# Side-chain preferences of a minibinder against a HIT domain-containing protein

The target is a HIT domain-containing protein from Vitrella brassicaformis.

Target sequence: MAYDQENIFKKIIEGAVPCFKIFETDHCIAILDAFPMVRGHSLLIPKAEVVTLMDLQPDTAANVLKELPRLCKAVMAATNADGVNVFQNNLPSAGQVVMHAHFHVVPRFTGDNLMRFPGSAKTMIDQQEGGAVLAQIQAKMDDQTQEGGTGET

Starting minibinder: MDAAEIFAEEAHELMERYKDDERIVIRFLARDPNYAVFIRYRDSPDPMYVLYLDPDDKLRIVSVGDDDELREIADELADKFKERSARQ

Predicted complex (target, then binder):
């Protein structure tokens, strides 16, 4: 999917649209969500012009994601949260709305029922099906035989 | 009256009009020197329209998704801003 320069997160990164900025690095910006699910709901937004996580170069991804631990600690401490979710949605079928990659940091409280997934399977995966799925995924991993990371060897 | 004051006044008038609306939410955010209006449905993150002033005091609109009703509200705000700014 082509990246659209006119999306709201790009305008926030450029400084045209106001936000509640938590911090900024060369690679990302952390802000409050303007329409929070709960008080303290924050976003970590790569400055790289990519729609999905899969479009991030490995080194860029590392430089963005290394900021998550300290953001999560600060959000939990500031809200007295009992836990925190970190999630990132890729493409509309997974709930992505703004087509600029961003990570949600959502403080959680015992009993809040804020985010629930469909029930997990109550039985173990079938062994034959598991083997088939594993092989299919591993084949796609092998097709990508590229070293990600920080530079040349 | 400068562009930011005109924009803020029109934004607050629009927010007042929709303050009791059960479907549509309008929010104004001012963090000097930047101002924006967010227009969306209360129950969904999209569609959404955001109006802001660029550094040249021109009103811009960005959107997530597409919706005739929300677009009309955004266009009304933009038209009122243009009318008042033209009188300066």
């Amino acid at each position: 999917m082509a990246y659209d320069q006119e999306n709201i997160f790009k305008k926030i990164i450029e400084g045209a649209v106001p936000c509640f900025k938590i911090f900024e690095t060369d690679h990302c910006i952390a802000i409050l969500d303007a329409f929070p699910m709960v008080r303290g709901h924050s976003l970590l937004i790569p400055k790289a012009e990519v729609v999905t996580l899969m479009d991030l170069q490995p080194d860029t991804a590392a430089n963005v994601l290394k900021e998550l631990p300290r953001l999560c600690k600060a959000v939990m401490a500031a809200t007295n949260a009992d836990g925190v979710n970190v999630f990132q949605n890729n493409l509309p079928s997974a709930g992505q709305v703004v087509m600029h990659a961003h990570f949600h940091v959502v403080p959680r409280f015992t009993g809040d029922n804020l985010m629930r997934f469909p029930g997990s399977a109550k039985t173990m995966i079938d062994q034959q099906e598991g083997g088939a799925v594993l092989a299919q995924i591993q084949a796609k991993m092998d097709d990508q035989t590229q070293e990600g990371g920080t530079g040349e060897t | 009256m400068d562009a930011a004051e005109i924009f803020a006044e029109e934004a607050h008038e629009l927010m007042e009009r929709y303050k009791d609306d059960e479907r549509i939410v309008i929010r104004f955010l001012a963090r000097d020197p930047n101002y924006a209006v967010f227009i969306r449905y209360r129950d969904s993150p999209d569609p959404m329209y955001v109006l802001y002033l660029d550094p040249d005091d021109k009103l811009r609109i960005v959107s997530v998704g597409d919706d005739d009703e929300l677009r009309e509200i955004a266009d009304e705000l933009a038209d009122k801003f243009k009318e008042r700014s033209a009188r300066q």

All structures and binding outcomes described here are computed rather than measured.

## The binder's sheet and target Pro18, Phe20 and Phe35

The first design carries R31A, A36F, F38Y and V62Y. Binder Arg31 lies against target Pro18 and Phe20 and hydrogen-bonds to the Cys19 backbone, while Ala36 touches target Pro18, Phe38 meets Phe35, and Val62 meets Ile8 and Lys11. Predicted binding is greatly reduced, and no reliable pose emerges. Removing a hydrogen-bonding side chain while enlarging three others may spoil the fit.

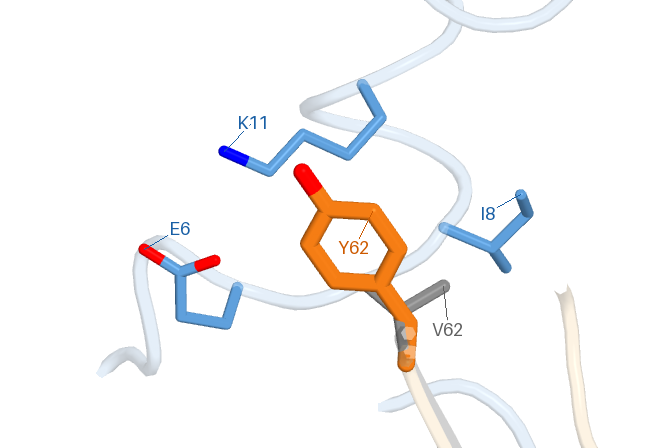
V62Y overlaid on the earlier pose near target Glu6, Ile8 and Lys11, with the old side chain gray, the new one orange and target residues blue. These views use one predicted model apiece and draw its polar contacts as dashes; some don't hold up in repeat predictions, and the text doesn't count them.

The second design combines L29I, Y35W, F38Q and R40M. Binder Leu29 rests on target Pro18 and Phe20, Tyr35 grazes Pro18, and Phe38 and Arg40 both meet target Phe35. The modelled interface deteriorates sharply, leaving the binder's placement uncertain. Polar glutamine is plausibly a poor substitute for a ring beside Phe35, though any of the four could contribute.

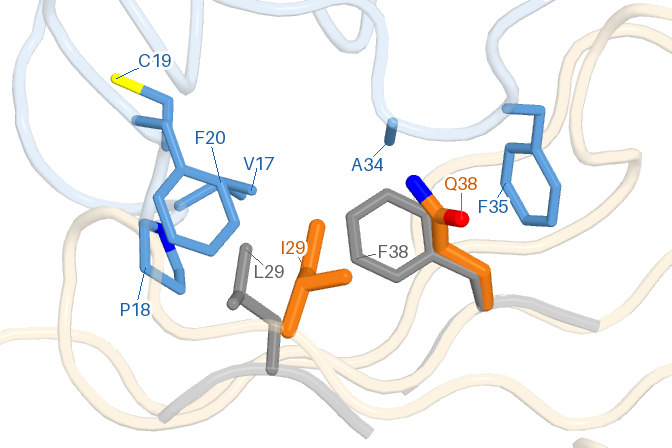
F38Q and L29I overlaid on the earlier pose, near target Pro18, Phe20 and Phe35.

R27F and G65Q alter binder Arg27, which only brushes target Phe35, and Gly65, a loop residue with no stable contact. The pair is predicted to improve binding, and this design becomes the incumbent, the best so far and the basis for further mutations. Phe27 makes no consistent contact here, Gln65 grazes target Val97, and binder Val64 shifts from Val97 to Ile8. These small changes do not clearly explain the gain.

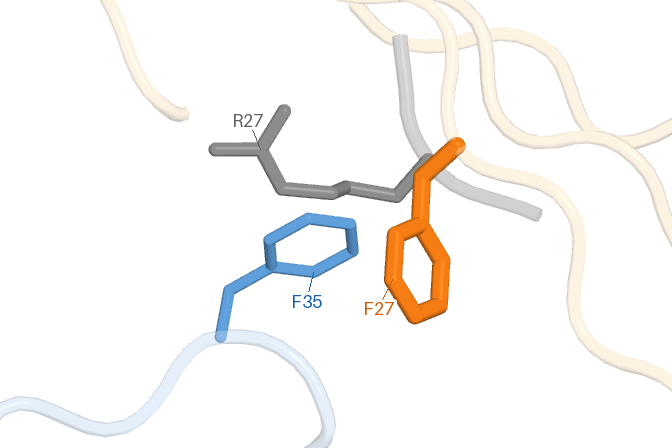
R27F beside target Phe35.

## The backbone of the target's Gly15–Phe20 loop

The next design introduces R31Y, N34D, L53N and V62Y. Binder Arg31 and Asn34 hydrogen-bond to the backbone of target Cys19 and Gly15, respectively; Leu53 skims target Ala16, and Val62 touches Asn7 and Ile8. These mutations are expected to reduce affinity severely, and the complex cannot be modelled with confidence. Tyrosine lacks arginine's flexibility and aspartate lacks asparagine's donor group, so both backbone bonds may be at risk.

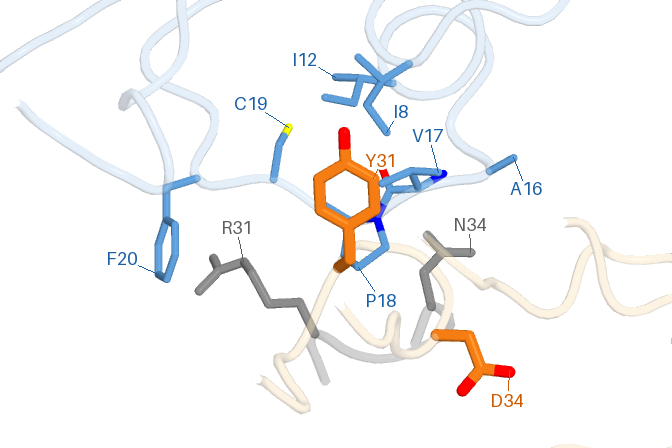
R31Y and N34D overlaid on the earlier pose, along target Ala16 to Phe20.

N34I and Y52W replace binder Asn34, which bonds to target Gly15 and touches Pro18, and Tyr52, which spans target Lys11, Ala16 and Val17. Predicted binding falls steeply, with no dependable pose. An isoleucine side chain cannot form the hydrogen bond, and tryptophan may be too broad for the space tyrosine occupies.

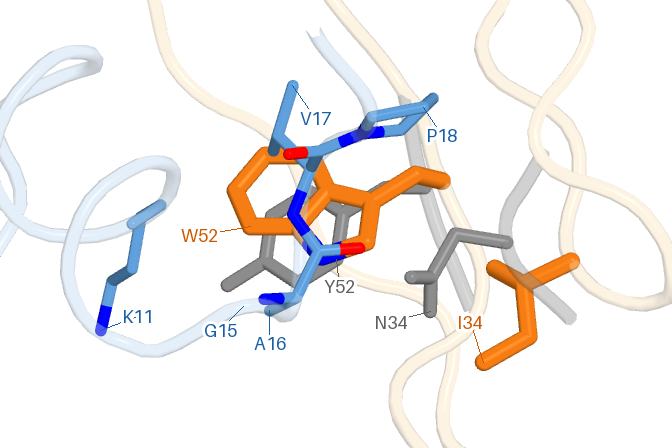
Y52W and N34I overlaid on the earlier pose, near target Lys11 and Gly15 to Pro18.

## The contacts at target Ile8 and their surroundings

D46F, V50H, V62R and V64F change binder Asp46, which sits against target Val97, and three valines gathered around target Ile8, of which Val62 also reaches Asn7. The design is predicted to impair binding heavily and has no well-defined placement. Three larger side chains, two of them polar, probably suit this compact hydrophobic contact poorly.

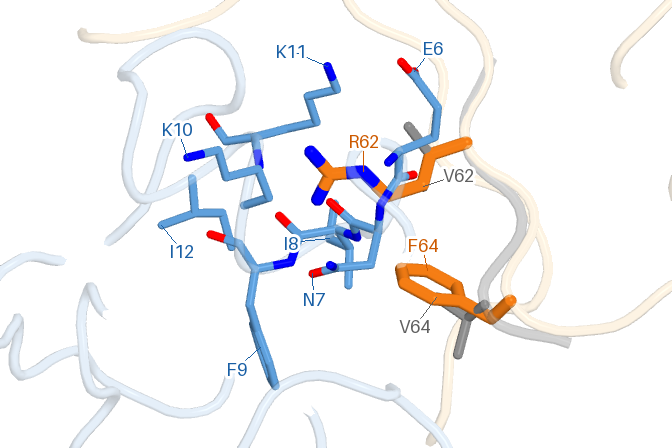
V62R and V64F overlaid on the earlier pose, beside target Glu6 to Ile12.

Another design brings together L29F, R31K and V64A. Binder Leu29 and Arg31 share target Pro18 and Phe20, with Arg31 also bonding to Cys19, and Val64 touches target Ile8. The modelled interface deteriorates badly, and the pose becomes unreliable. Lysine keeps the charge but lacks arginine's flat guanidinium group, which may matter here; crowding by Phe29 or lost packing at position 64 could also be responsible.

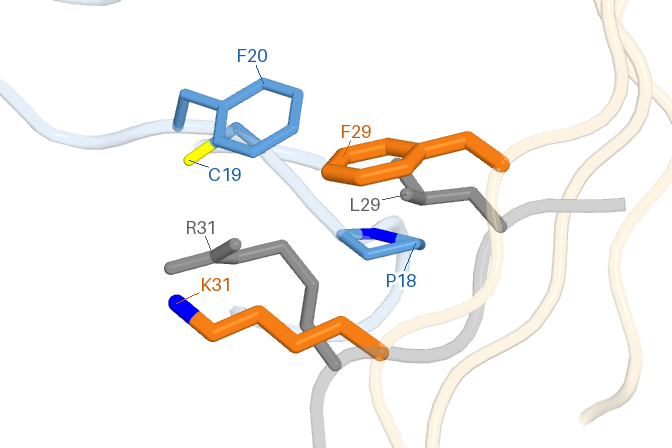
L29F and R31K beside target Pro18, Cys19 and Phe20.

V25A, R40K and V62I follow. Binder Val25 has no lasting contact with the target, Arg40 lies on target Phe35, and Val62 on Asn7 and Ile8. The combination is expected to enhance affinity and becomes the incumbent, retaining R27F and G65Q.

Ala25 remains out of contact, Lys40 keeps Phe35, and Ile62 additionally reaches target Lys11. Binder Asn34, Pro47 and Gln65 gain packing on target Ala16, Phe35 and Val97, respectively, while Met48 leaves Phe35 and Val64 leaves Ile8. Isoleucine's extra carbon may fill the space beside the target helix better, although its contribution is not isolated.

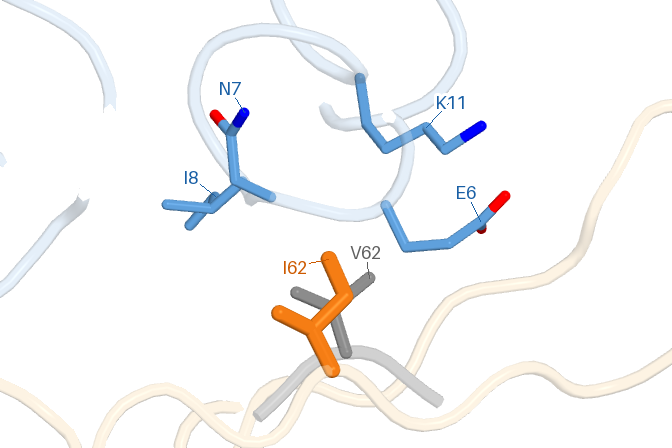
V62I with target Glu6, Asn7, Ile8 and Lys11.

## Around target Phe35

K40Y and I62V exchange binder Lys40, on target Phe35, and Ile62, on target Asn7, Ile8 and Lys11. Together they are predicted to weaken binding greatly. Val62 loses Asn7. Tyr40 still touches Phe35, but binder Phe27 (which packs there in the incumbent), Phe38 and Pro47 all lose that ring. Binder Pro45 and Met48 move onto it, and Val50 gains target Val17. Since earlier incumbents tolerate Val62, the likelier cause is Tyr40 displacing its neighbours.

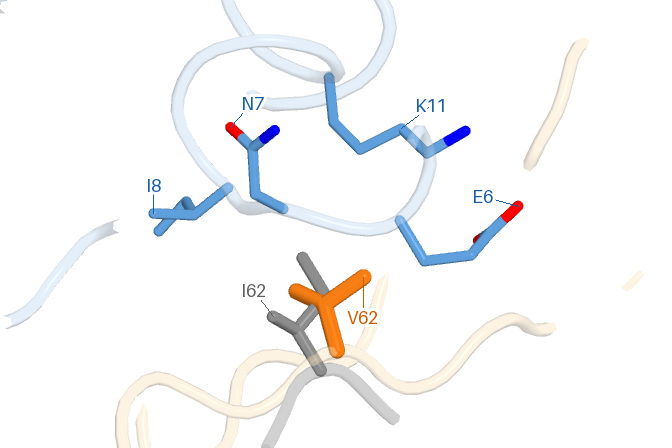
I62V with target Glu6, Asn7, Ile8 and Lys11.

F38L, K40F and P45M all concern target Phe35, which binder Phe38 and Lys40 contact and Pro45 only skims. Predicted binding is much reduced. Leu38 and Phe40 both still meet Phe35, and Met45 reaches target Met37, so the contacts alone do not account for the loss. Possibly the site prefers a ring at position 38 and a flexible, positively charged chain at 40.

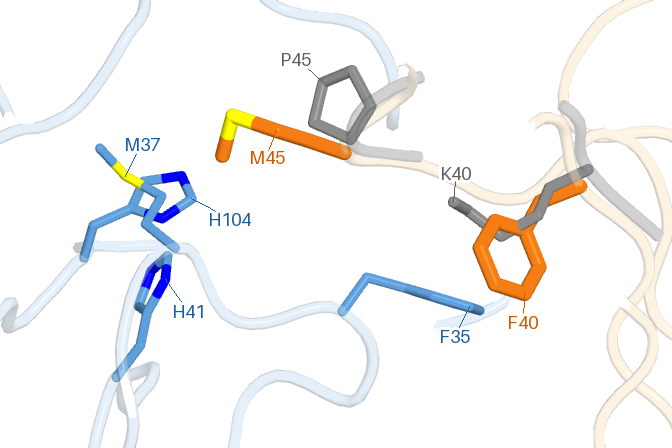
P45M and K40F with target Phe35, Met37, His41 and His104.

## From the Gly15–Phe20 loop to target Val97

The following design contains N34Q, V50Y and Q65W. Binder Asn34 bonds to target Gly15 and touches Ala16 and Pro18, Val50 meets target Ile8, and Gln65 meets Val97. It is expected to reduce affinity. Gln34 preserves asparagine's interactions and adds target Val17, and both new rings keep their predecessors' partners, but binder Ile62 loses target Asn7. The added bulk may slightly unseat the binder from the Ile8 region.

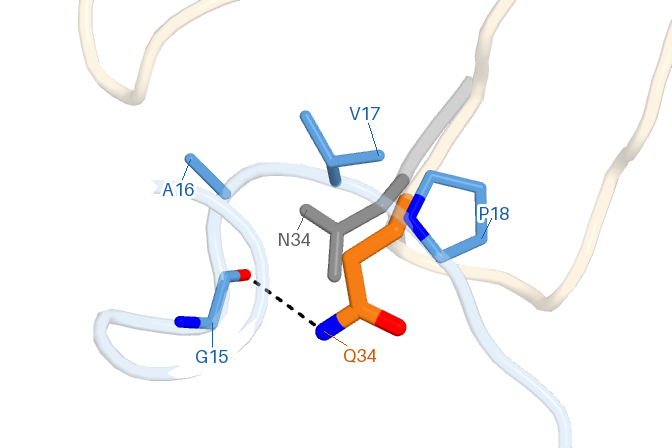
N34Q with target Gly15, Ala16, Val17 and Pro18.

F27L, R31A and F38H replace two binder rings on target Phe35, together with the arginine that engages target Pro18, Cys19 and Phe20. The modelled interface deteriorates drastically, and no trustworthy pose is found. Smaller or more polar side chains probably erode both patches at once.

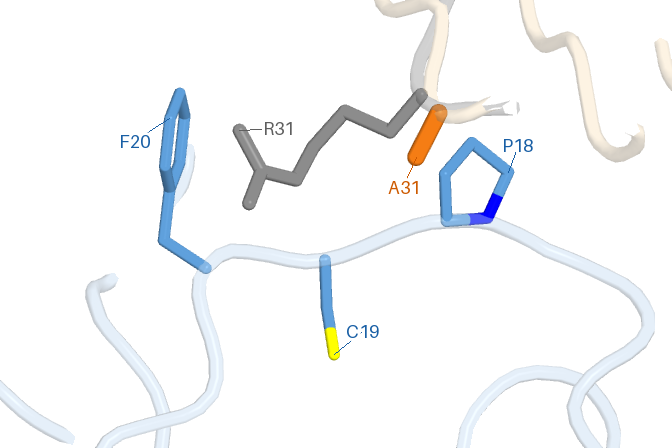
R31A beside target Pro18, Cys19 and Phe20.

R31Y, F38V, L53M and Q65Y again change binder Arg31, on target Pro18 to Phe20, and Phe38, on Phe35. Leu53 lightly touches target Ala16, and Gln65 rests on Val97. This set is predicted to impair binding severely, with the binder's position left unresolved. Valine may be too short to cover Phe35, and tyrosine is unlikely to reproduce arginine's backbone bond.

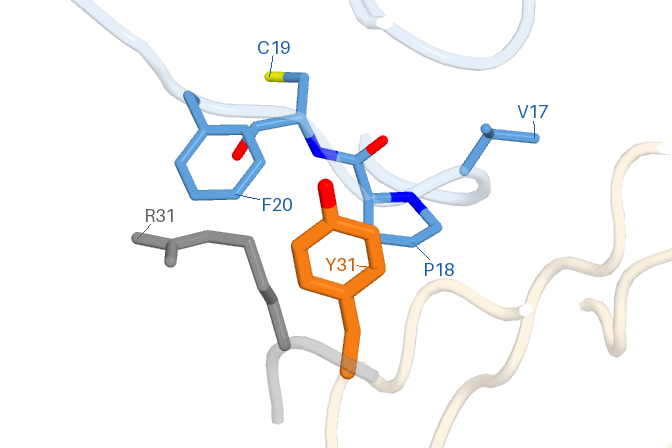
R31Y overlaid on the earlier pose, beside target Val17 to Phe20.

R31A and D46S shorten binder Arg31, with its three target partners Pro18, Cys19 and Phe20, and Asp46, which lies against target Val97. Predicted binding is reduced. Ala31 loses the hydrogen bond and Phe20 and only grazes Pro18, while Ser46 retains just a marginal contact with Val97. Either loss could explain the decline. Because a pose survives here, the other mutations probably contribute to the larger losses in earlier designs carrying R31A.

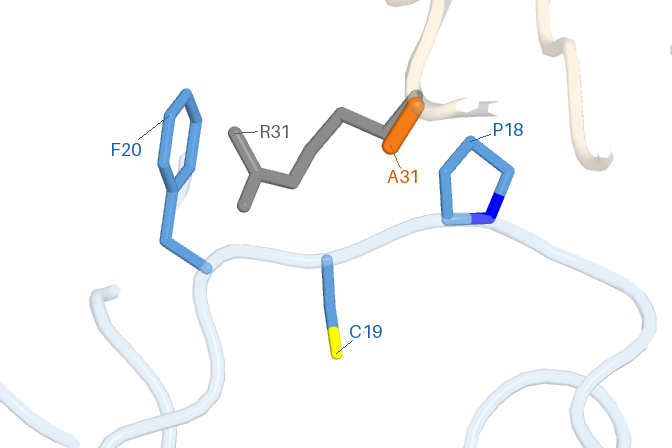
R31A with target Pro18, Cys19 and Phe20.

## The binder's first two strands

F27Y, R31Y, K40E and V64A make up the next design. Binder Phe27 and Lys40 contact target Phe35, Arg31 holds Pro18 to Phe20, and Val64 sits at the fringe of target Val97 and Val98. The mutations are predicted to weaken binding substantially, and no credible pose results. Besides the loss of arginine, a negative charge may be unwelcome beside the Phe35 ring.

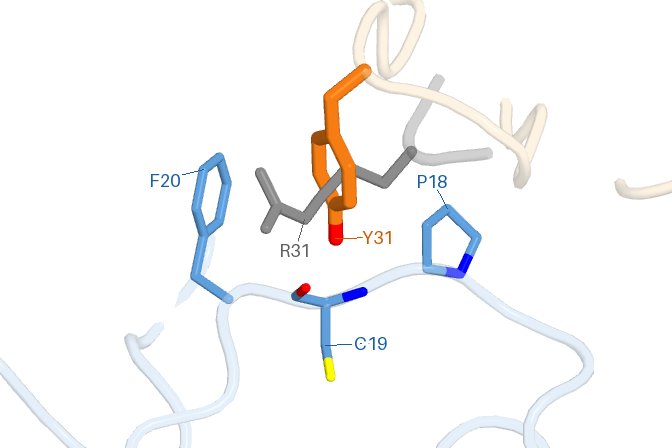
R31Y overlaid on the earlier pose, beside target Pro18, Cys19 and Phe20.

L29H, A36R, F38L and V50E alter four nonpolar contacts: binder Leu29 on target Pro18 and Phe20, Ala36 on Pro18, Phe38 on Phe35, and Val50 on Ile8. Predicted binding drops sharply, and the arrangement of the complex is uncertain. Burying polar or charged groups against these hydrophobic residues probably costs hydration without supplying replacement partners.

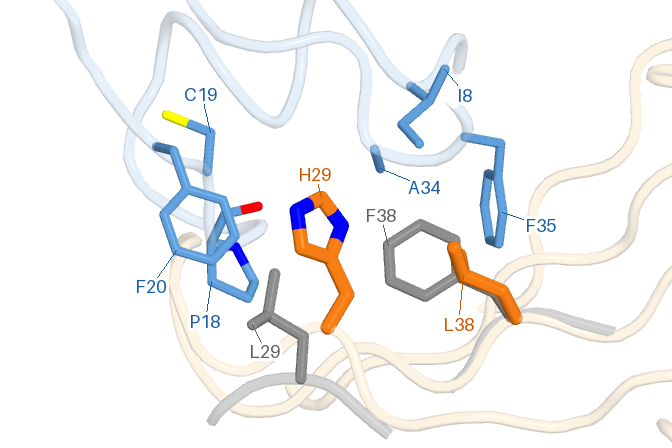
L29H and F38L overlaid on the earlier pose, near target Ile8, Pro18, Phe20 and Phe35.

L14A, L29M, N34K and P45N involve binder Leu14, a helix residue with no steady contact; Leu29, on target Pro18 and Phe20; Asn34, on target Gly15, Ala16 and Pro18; and Pro45, at the edge of Phe35. The modelled interface improves, making this design the incumbent.

Ala14 stays out of contact, Met29 keeps both partners, and Asn45 still only brushes Phe35. Lys34 retains Pro18 but gives up Ala16 and the Gly15 hydrogen bond, so that bond appears dispensable. Flexible methionine may settle better between the two target rings, but the contacts offer no clear explanation for the gain.

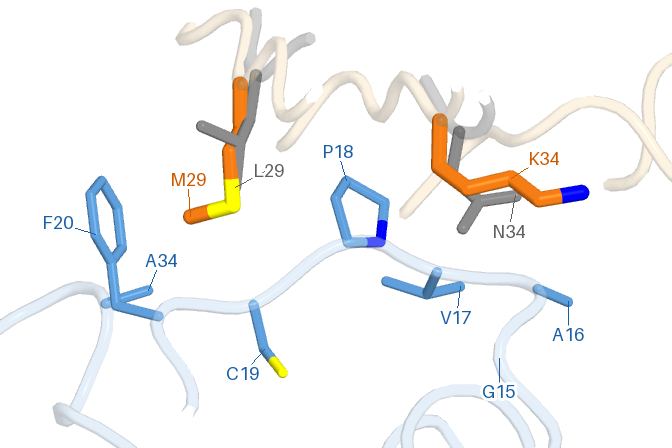
L29M and N34K with target Gly15 to Phe20 and Ala34.

## The resulting interface and the target's preferences

This last design is the best overall, with a confidently modelled interface and predicted binding far better than that of the start. It carries L14A, V25A, R27F, L29M, N34K, R40K, P45N, V62I and G65Q.

Final sequence: MDAAEIFAEEAHEAMERYKDDERIAIFFMARDPKYAVFIKYRDSNDPMYVLYLDPDDKLRIISVQDDDELREIADELADKFKERSARQ

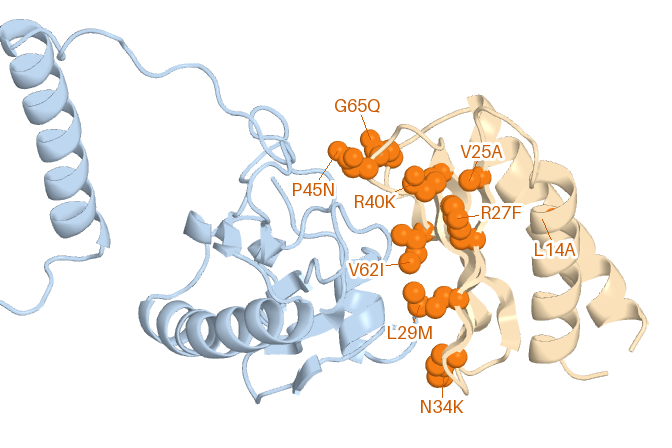
The final complex, with the target pale blue, the binder pale orange and side chains that differ from the start as orange spheres.

Because mutations always come in groups, preferences at single positions remain inferences. At target Pro18 and Phe20, the predictions favor methionine or leucine at binder position 29, a small alanine at 36, and Arg31 bonding to the Cys19 backbone. Position 34 can be asparagine or lysine, both touching Pro18.

Around target Phe35, they favor binder Phe27, Phe38 and Pro47, with lysine or arginine at 40. Target Ile8 is best matched by compact aliphatic side chains, Val50 and Ile62, while binder Tyr52 bridges target Lys11, Ala16 and Val17. Binder Asp46 and Gln65 cover target Val97.

The predictions argue against replacing binder Arg31 or Phe38, since every design that does so fares worse than its incumbent. They also disfavor an aromatic ring at 40, bulky or charged residues at 50 and 62, and polar groups in place of the nonpolar contacts with target Pro18 and Phe20.